The binder covers a helical patch on an alpha-1,3-L-rhamnosyltransferase from Anaerostipes, where exposed methionine, isoleucine, valine and aromatic side chains lie among lysines and an arginine. The binder itself is a three-helix miniprotein of 65 residues. All structures and binding effects here are computed, and however plausible, none has been measured.

Target sequence: MKNSVVIAYYNGKEYIKEQADSILEQLGAEDEVIISVDSDQDGSEKLLRDLAENDKRVQVIKGPGQGVVKNFQNGLIHCTGDVVFLADQDDVWLPEKVRKVTACFEDPSVTVVVHNALISDEELKSLNETTFQWRDSEPGFWKNIKKNSYIGCCMAFRRDLLSRLLPVPDSIWIHDQWIGLLSEQLGRSVFIDDILLLYRRHGGNVTELTHGSVISMMKKRYDMIMEVNRRIRRWKREDAKKK

Starting binder: MKNPRLQRRDVEAVATAVERLGRTSTPEEWEAAERAVDELIAKAPGLTDDELVDEVLAVIRRRLQ

The two are predicted to dock like this:
Amino acid sequence: MKNSVVIAYYNGKEYIKEQADSILEQLGAEDEVIISVDSDQDGSEKLLRDLAENDKRVQVIKGPGQGVVKNFQNGLIHCTGDVVFLADQDDVWLPEKVRKVTACFEDPSVTVVVHNALISDEELKSLNETTFQWRDSEPGFWKNIKKNSYIGCCMAFRRDLLSRLLPVPDSIWIHDQWIGLLSEQLGRSVFIDDILLLYRRHGGNVTELTHGSVISMMKKRYDMIMEVNRRIRRWKREDAKKK
Amino acid sequence: MKNPRLQRRDVEAVATAVERLGRTSTPEEWEAAERAVDELIAKAPGLTDDELVDEVLAVIRRRLQ
Repeated sequence: MKNSVVIAYYNGKEYIKEQADSILEQLGAEDEVIISVDSDQDGSEKLLRDLAENDKRVQVIKGPGQGVVKNFQNGLIHCTGDVVFLADQDDVWLPEKVRKVTACFEDPSVTVVVHNALISDEELKSLNETTFQWRDSEPGFWKNIKKNSYIGCCMAFRRDLLSRLLPVPDSIWIHDQWIGLLSEQLGRSVFIDDILLLYRRHGGNVTELTHGSVISMMKKRYDMIMEVNRRIRRWKREDAKKK
Repeated sequence: MKNPRLQRRDVEAVATAVERLGRTSTPEEWEAAERAVDELIAKAPGLTDDELVDEVLAVIRRRLQ
């Protein structure tokens, strides 16, 4: 089973080396890390080049410069593994992550896996909360429309789903919820309670809510519902044509 | 309804306004959605954003059934 790790990178000089090391320590010789770069204007160009020169499993590619959704999509279309891990530039993978997640995919019905993570400050000190506690994590379409628990940095899915998942529609605001909701329609979504990542939280995380922000929250959810339904209807039409 | 101060037709008006935004995104439609939310909140003081979102999602879900 070959693993692909896709990192969407944007000016992550402070964090990327530690993150990449934590990933590469767990990967096999035939596994790959794809870093899609929307910006290295923080002076990280040499750091990124050195990562790729020092480890043949690392490929650095130019991103489209059009936001995180399109940056991840750009990385995803270049991966060749059987299992794809989504990764942010600023977390730390714990040593059992690849082993425990890939074990779930030994069941061929499993399409997507989500694991737990410890929420930490910028110095990786525990904030005494996990992502499963934060999001009330469990599978379910309406549960994840209401309170999404498909957190990309904690997710892996089968690469062969990409022909069903991509492109992400322009009206969809975030890729991980999109991938999670569709993947659970295509097979079994497995949530494992193992803490397998240190989730780095940066200061200034409080969002002020206004009436405009509530409407935006509702529109994001409505667009997700409608585009997921539209994609599933397209799959049904395509599958019917093969008869 | 989970909140007894909520009128079904007011929640449905918000859902309808949100559905219109999903099809088009004109400034007039944004203003209509803001007005529908303002009117609902005025009738149900103390409504949280989560309660509003939950009630509106319940309407949208039923309409898709």

At the outset, the binder's first helix lays Val18 against the target's Met218 and Tyr222, with Glu19 also on Tyr222 and Leu21 on Lys219. Its second helix gathers Trp30, Ala33 and Val37 around target Ile215. Its third runs from target Val214 past Met218 to Trp142, placing Leu57 against Ile145 and Lys146, while Asp54 forms a salt bridge with that same lysine.

The first step changes glycine 22 to lysine, glutamate 34 to arginine and valine 53 to methionine, and predicted affinity is higher. On the third helix, Met53 keeps the valine's contacts with target Met218 and Arg221 and also reaches Met217. Arg34 settles against target Gly212, which the glutamate only grazed, while Lys22 just brushes target Lys219. Fuller hydrophobic packing at 53 is a reasonable explanation, but the swaps cannot be separated. All three enter the running best.

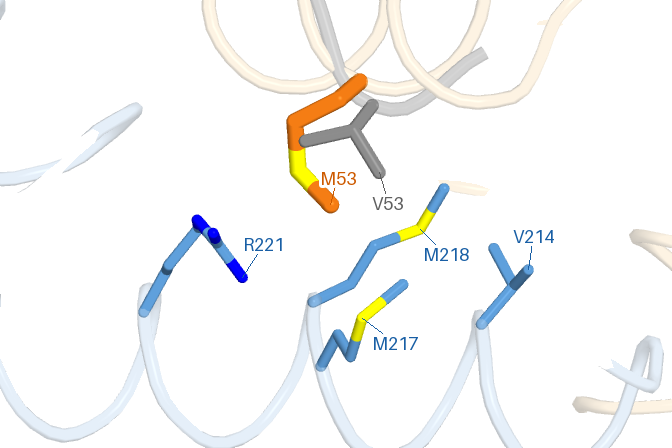
Valine 53 to methionine near Val214, Met217, Met218 and Arg221, with the old side chain gray, the new one orange and target residues blue. The close-ups each come from a single predicted structure, whose polar contacts are dashed; the text follows the consensus of the predictions, so the two can differ.

Changing leucine 57 to isoleucine leaves predicted affinity about the same. The branched isomer keeps target Lys146 but trades Ile145 and Arg221 for Trp142, and binder Ile60 picks up target Ile225. The site seems to accept either shape of hydrophobe, and the leucine stays.

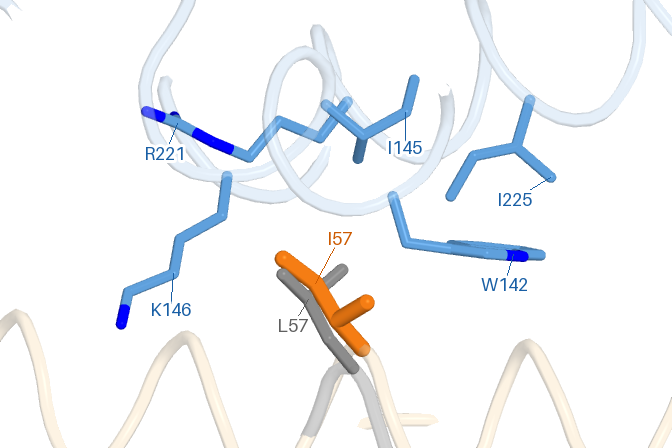
Leucine 57 to isoleucine among target Trp142, Ile145, Lys146, Arg221 and Ile225.

With alanine 42 to threonine, on the second helix, predicted affinity is again essentially unchanged. Neither residue makes steady contact with the target, so the added hydroxyl has no evident partner there. The swap is not kept.

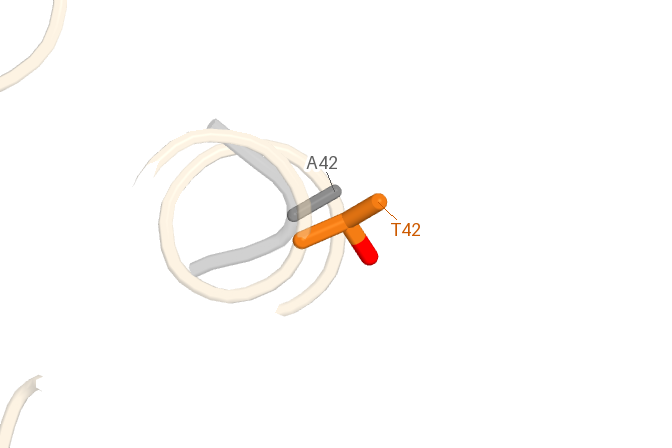
Alanine 42 to threonine, with no target residue near enough to draw.

Next comes aspartate 50 to methionine, which makes no real difference to predicted affinity. The methionine lies against target Lys146, which the aspartate scarcely reached, but binder Met53 loses its contact with target Met218. Gain and loss may cancel, and the running best stands.

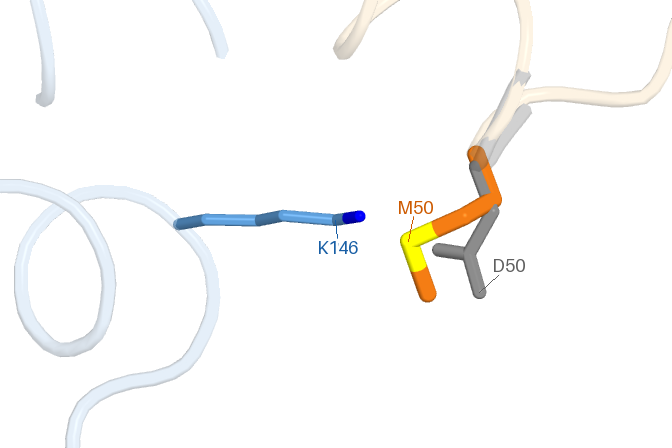
Aspartate 50 to methionine beside target Lys146.

Pairing lysine 22 to aspartate with leucine 57 to alanine gives a much lower predicted affinity. The variant has no reliable modelled placement, so only the old contacts can guide us. Lys22 was marginal, whereas Leu57 touched target Ile145, Lys146 and Arg221, a span that alanine's methyl could hardly cover. I suspect the truncation, though the aspartate may contribute.

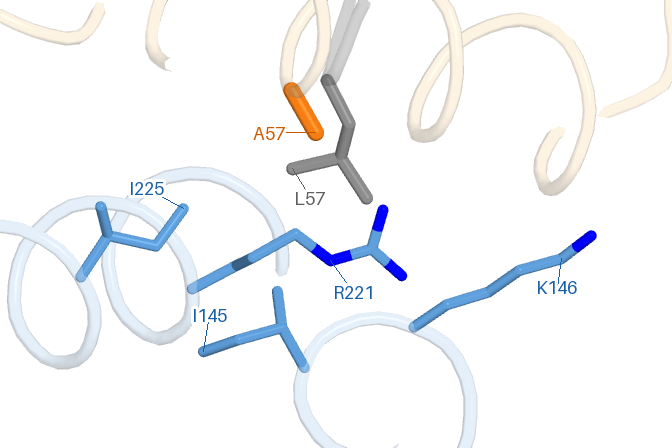
Leucine 57 to alanine, with target Ile145, Lys146, Arg221 and Ile225.

The following step combines tryptophan 30 to arginine, aspartate 50 to asparagine and leucine 57 to alanine, and predicted affinity is far lower. Trp30 had covered target Ile215 and Lys219, but the arginine finds no lasting contact, and neither does Asn50. Ala57 only skims target Trp142 and Arg221. Target Arg221 gains a salt bridge from binder Asp54 and a backbone hydrogen bond with Met53, which apparently cannot make up for the loss of large hydrophobic side chains.

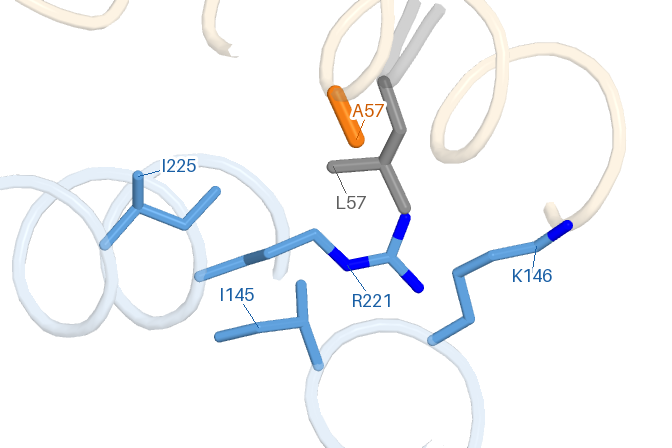
Leucine 57 to alanine, shown against target Ile145, Lys146, Arg221 and Ile225.

For lysine 43 to arginine together with aspartate 49 to proline, predicted affinity holds about level. Position 43 stays clear of the target either way. Pro49 leaves target Val214 for Leu209, Thr210 and His211, and is probably tolerated because proline fits well near the start of a helix. Neither swap is carried forward.

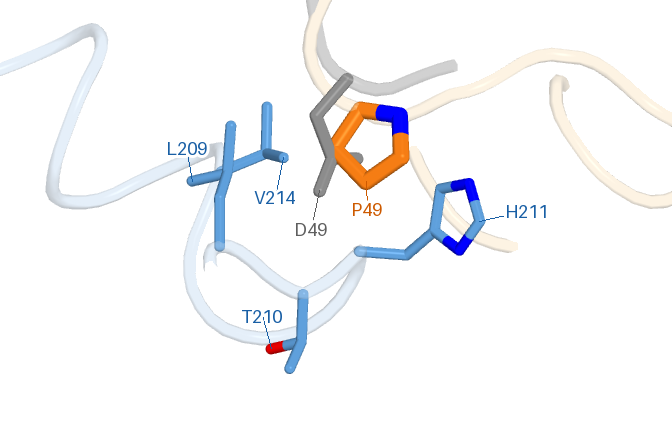
Aspartate 49 to proline near target Leu209, Thr210, His211 and Val214.

Leucine 21 to tryptophan with aspartate 54 to lysine leaves predicted affinity much lower, and the binder cannot be placed with confidence. Leu21 had nestled against target Ile215 and Lys219, with a backbone hydrogen bond to the latter, and an indole may be too bulky there. Lys54 puts a positive charge where the aspartate had paired with target Lys146. Either could account for the drop.

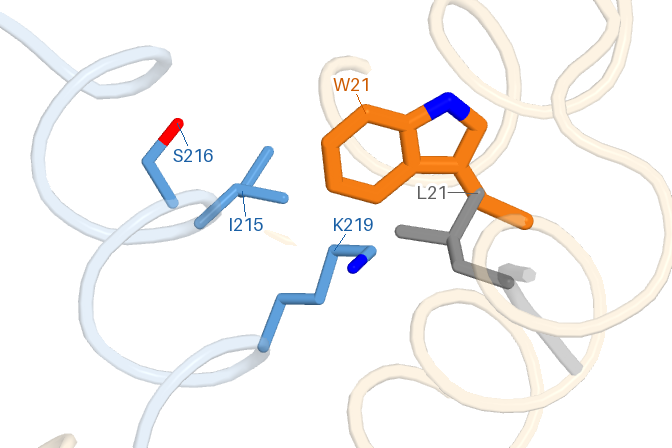
Leucine 21 to tryptophan beside target Ile215, Ser216 and Lys219.

When aspartate 50 to methionine is joined by methionine 53 to isoleucine, predicted affinity is higher. Met50 again rests on target Lys146, but Ile53 holds Met217, Met218 and Arg221, and binder Val37 gains target Val214. Since Met50 alone was neutral, the benefit seems to need the isoleucine, by itself or in partnership. Its less flexible side chain may preserve the Met218 contact that Met53 gave up. Both swaps join the running best.

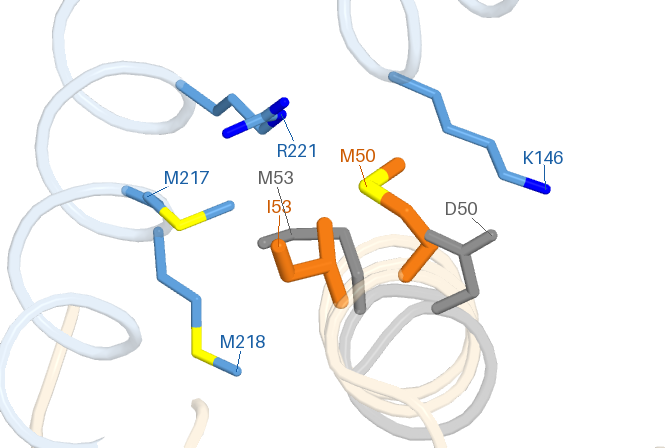
Methionine 53 to isoleucine and aspartate 50 to methionine, with target Lys146, Met217, Met218 and Arg221.

Predicted affinity is far lower after leucine 21 to arginine, lysine 22 to leucine and leucine 57 to alanine. No dependable complex emerges. Arg21 would bring a like charge toward target Lys219, and Ala57 again removes the bulk facing Ile145 and Lys146. Every variant with Ala57 has fared badly, which is suggestive, but it has always come with other swaps.

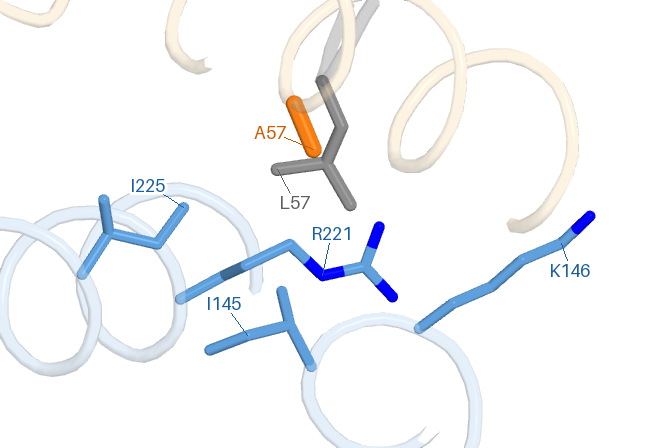
Leucine 57 to alanine in the neighborhood of target Ile145, Lys146, Arg221 and Ile225.

Another step takes arginine 34 to proline, methionine 50 to isoleucine and valine 56 to serine, and predicted affinity is much lower. Here too the binder's placement is uncertain. Arg34 was by now only grazing target Gly212, but a proline within the second helix could distort the scaffold. Serine puts a small polar group where Val56 met target Met218, and Ile50 may not reach Lys146. Their separate shares are unknown.

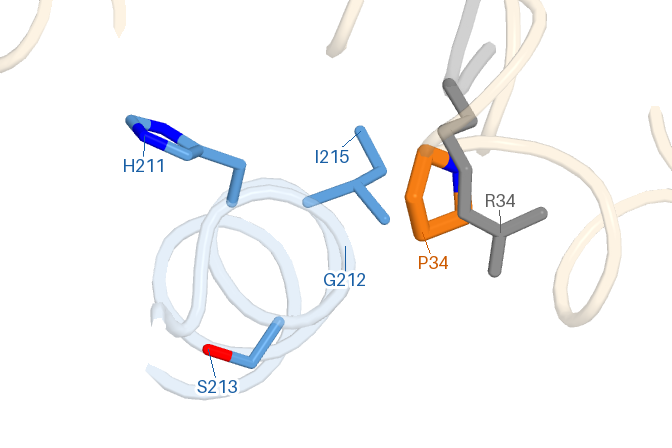
Arginine 34 to proline near target His211, Gly212, Ser213 and Ile215, with the variant laid onto the earlier design's pose.

Valine 14 to methionine, glutamate 19 to phenylalanine and valine 37 to glutamate together yield a far lower predicted affinity. Met14 moves from target Met218 to Val214 and Ile215, Phe19 stays on Tyr222, and binder Leu52 loses Met218. Glu37 hydrogen-bonds to the backbone of target Val214 and Ile215, which looks attractive. However, stripping water from a carboxylate in such nonpolar surroundings may cost more than those bonds return. The contacts alone do not settle it.

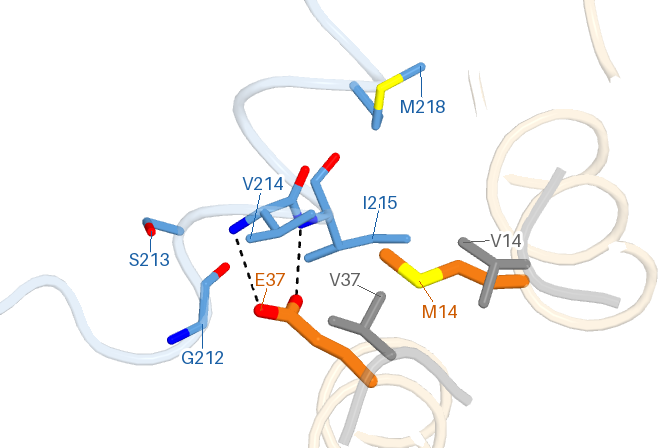
Valine 37 to glutamate and valine 14 to methionine, with target Gly212, Ser213, Val214, Ile215 and Met218.

With valine 14 to leucine, lysine 22 to arginine and isoleucine 53 to valine, predicted affinity scarcely moves. Leu14 remains on target Met218, and Arg22 sits close to the like charge of Lys219. Val53 keeps target Met217 and Met218 but loses Arg221, while binder Met50 shifts from Lys146 to Met217. These conservative swaps seem tolerable as a set, and none is kept.

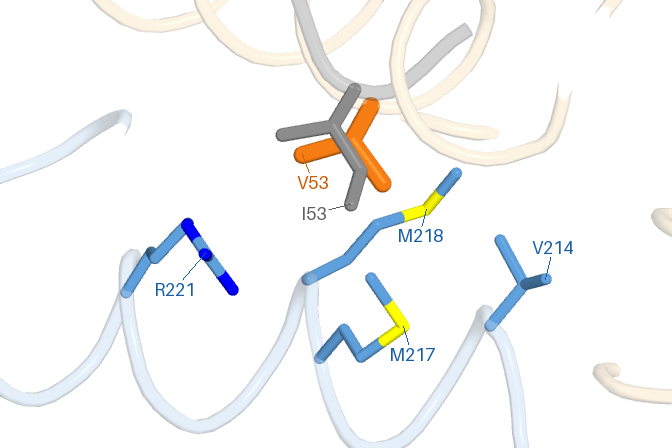
Isoleucine 53 to valine among target Val214, Met217, Met218 and Arg221.

Lysine 22 to glycine, which restores the starting residue, makes predicted affinity higher. The lysine offered little beside target Lys219, and the glycine only lightly touches Tyr222 and Asp223. The binder resettles: Trp30 gains target Ser216 and Ile53 gains Val214, while Leu21 loses Ile215 and its backbone hydrogen bond, and Val37 loses Val214. Removing a long positive side chain near Lys219 may ease the fit, which suggests that the first step's gain came from its other swaps. Gly22 goes into the running best.

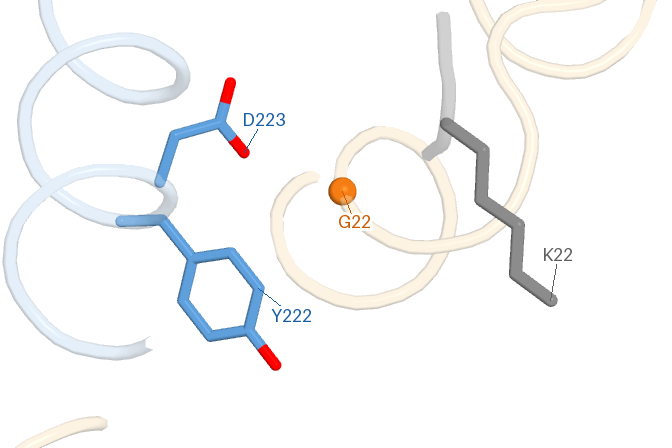
Lysine 22 to glycine near target Tyr222 and Asp223, with the earlier binder laid onto the variant's pose.

Combining valine 14 to alanine, valine 37 to isoleucine and leucine 57 to isoleucine leaves predicted affinity far lower. Ala14 no longer reaches target Met218, Ile37 moves from Ile215 to Val214 and Met218, and Ile57 leaves Ile145 and Lys146 for Trp142 and Ile225. Ile57 was neutral alone in an earlier background, so suspicion falls more on the disturbed packing at 14 and 37.

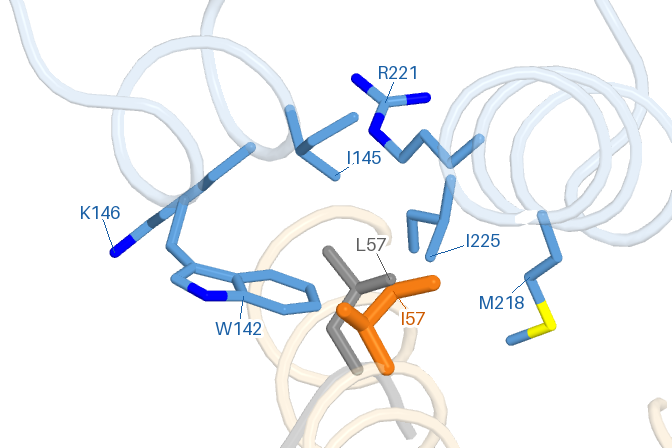
Leucine 57 to isoleucine, with target Trp142, Ile145, Lys146, Met218, Arg221 and Ile225.

The best design overall is therefore the one made by returning position 22 to glycine. It differs from the start by glutamate 34 to arginine, aspartate 50 to methionine and valine 53 to isoleucine. Its interface is modelled with confidence, and its predicted affinity is far higher than the starting binder's.

Final binder: MKNPRLQRRDVEAVATAVERLGRTSTPEEWEAARRAVDELIAKAPGLTDMELIDEVLAVIRRRLQ

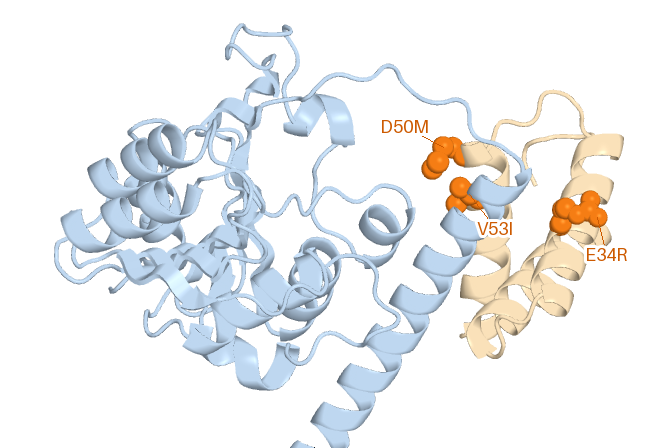
The whole final complex, with the target pale blue, the binder pale orange and side chains that differ from the start as orange spheres.

For this target, the predictions favor close hydrophobic packing around Met218, supplied by binder Val14, Val18, Ile53 and Val56. They favor Trp30, Ala33 and Val37 over target Ile215, Leu21 against Lys219, a leucine-sized side chain at 57 facing Ile145 and Lys146, and an aspartate at 54 to pair with Lys146. Binder Ile60 and Arg61 complete the interface on target Tyr222 and Trp142. Glycine is preferred to lysine at 22, while 42 and 43 seem to matter little. The changes to avoid, inferred from combined swaps, are shrinking 14, 56 or 57, putting charge or extra bulk at 21 or 37, replacing Trp30 with a charged residue, reversing the charge at 54, and placing proline inside the second helix.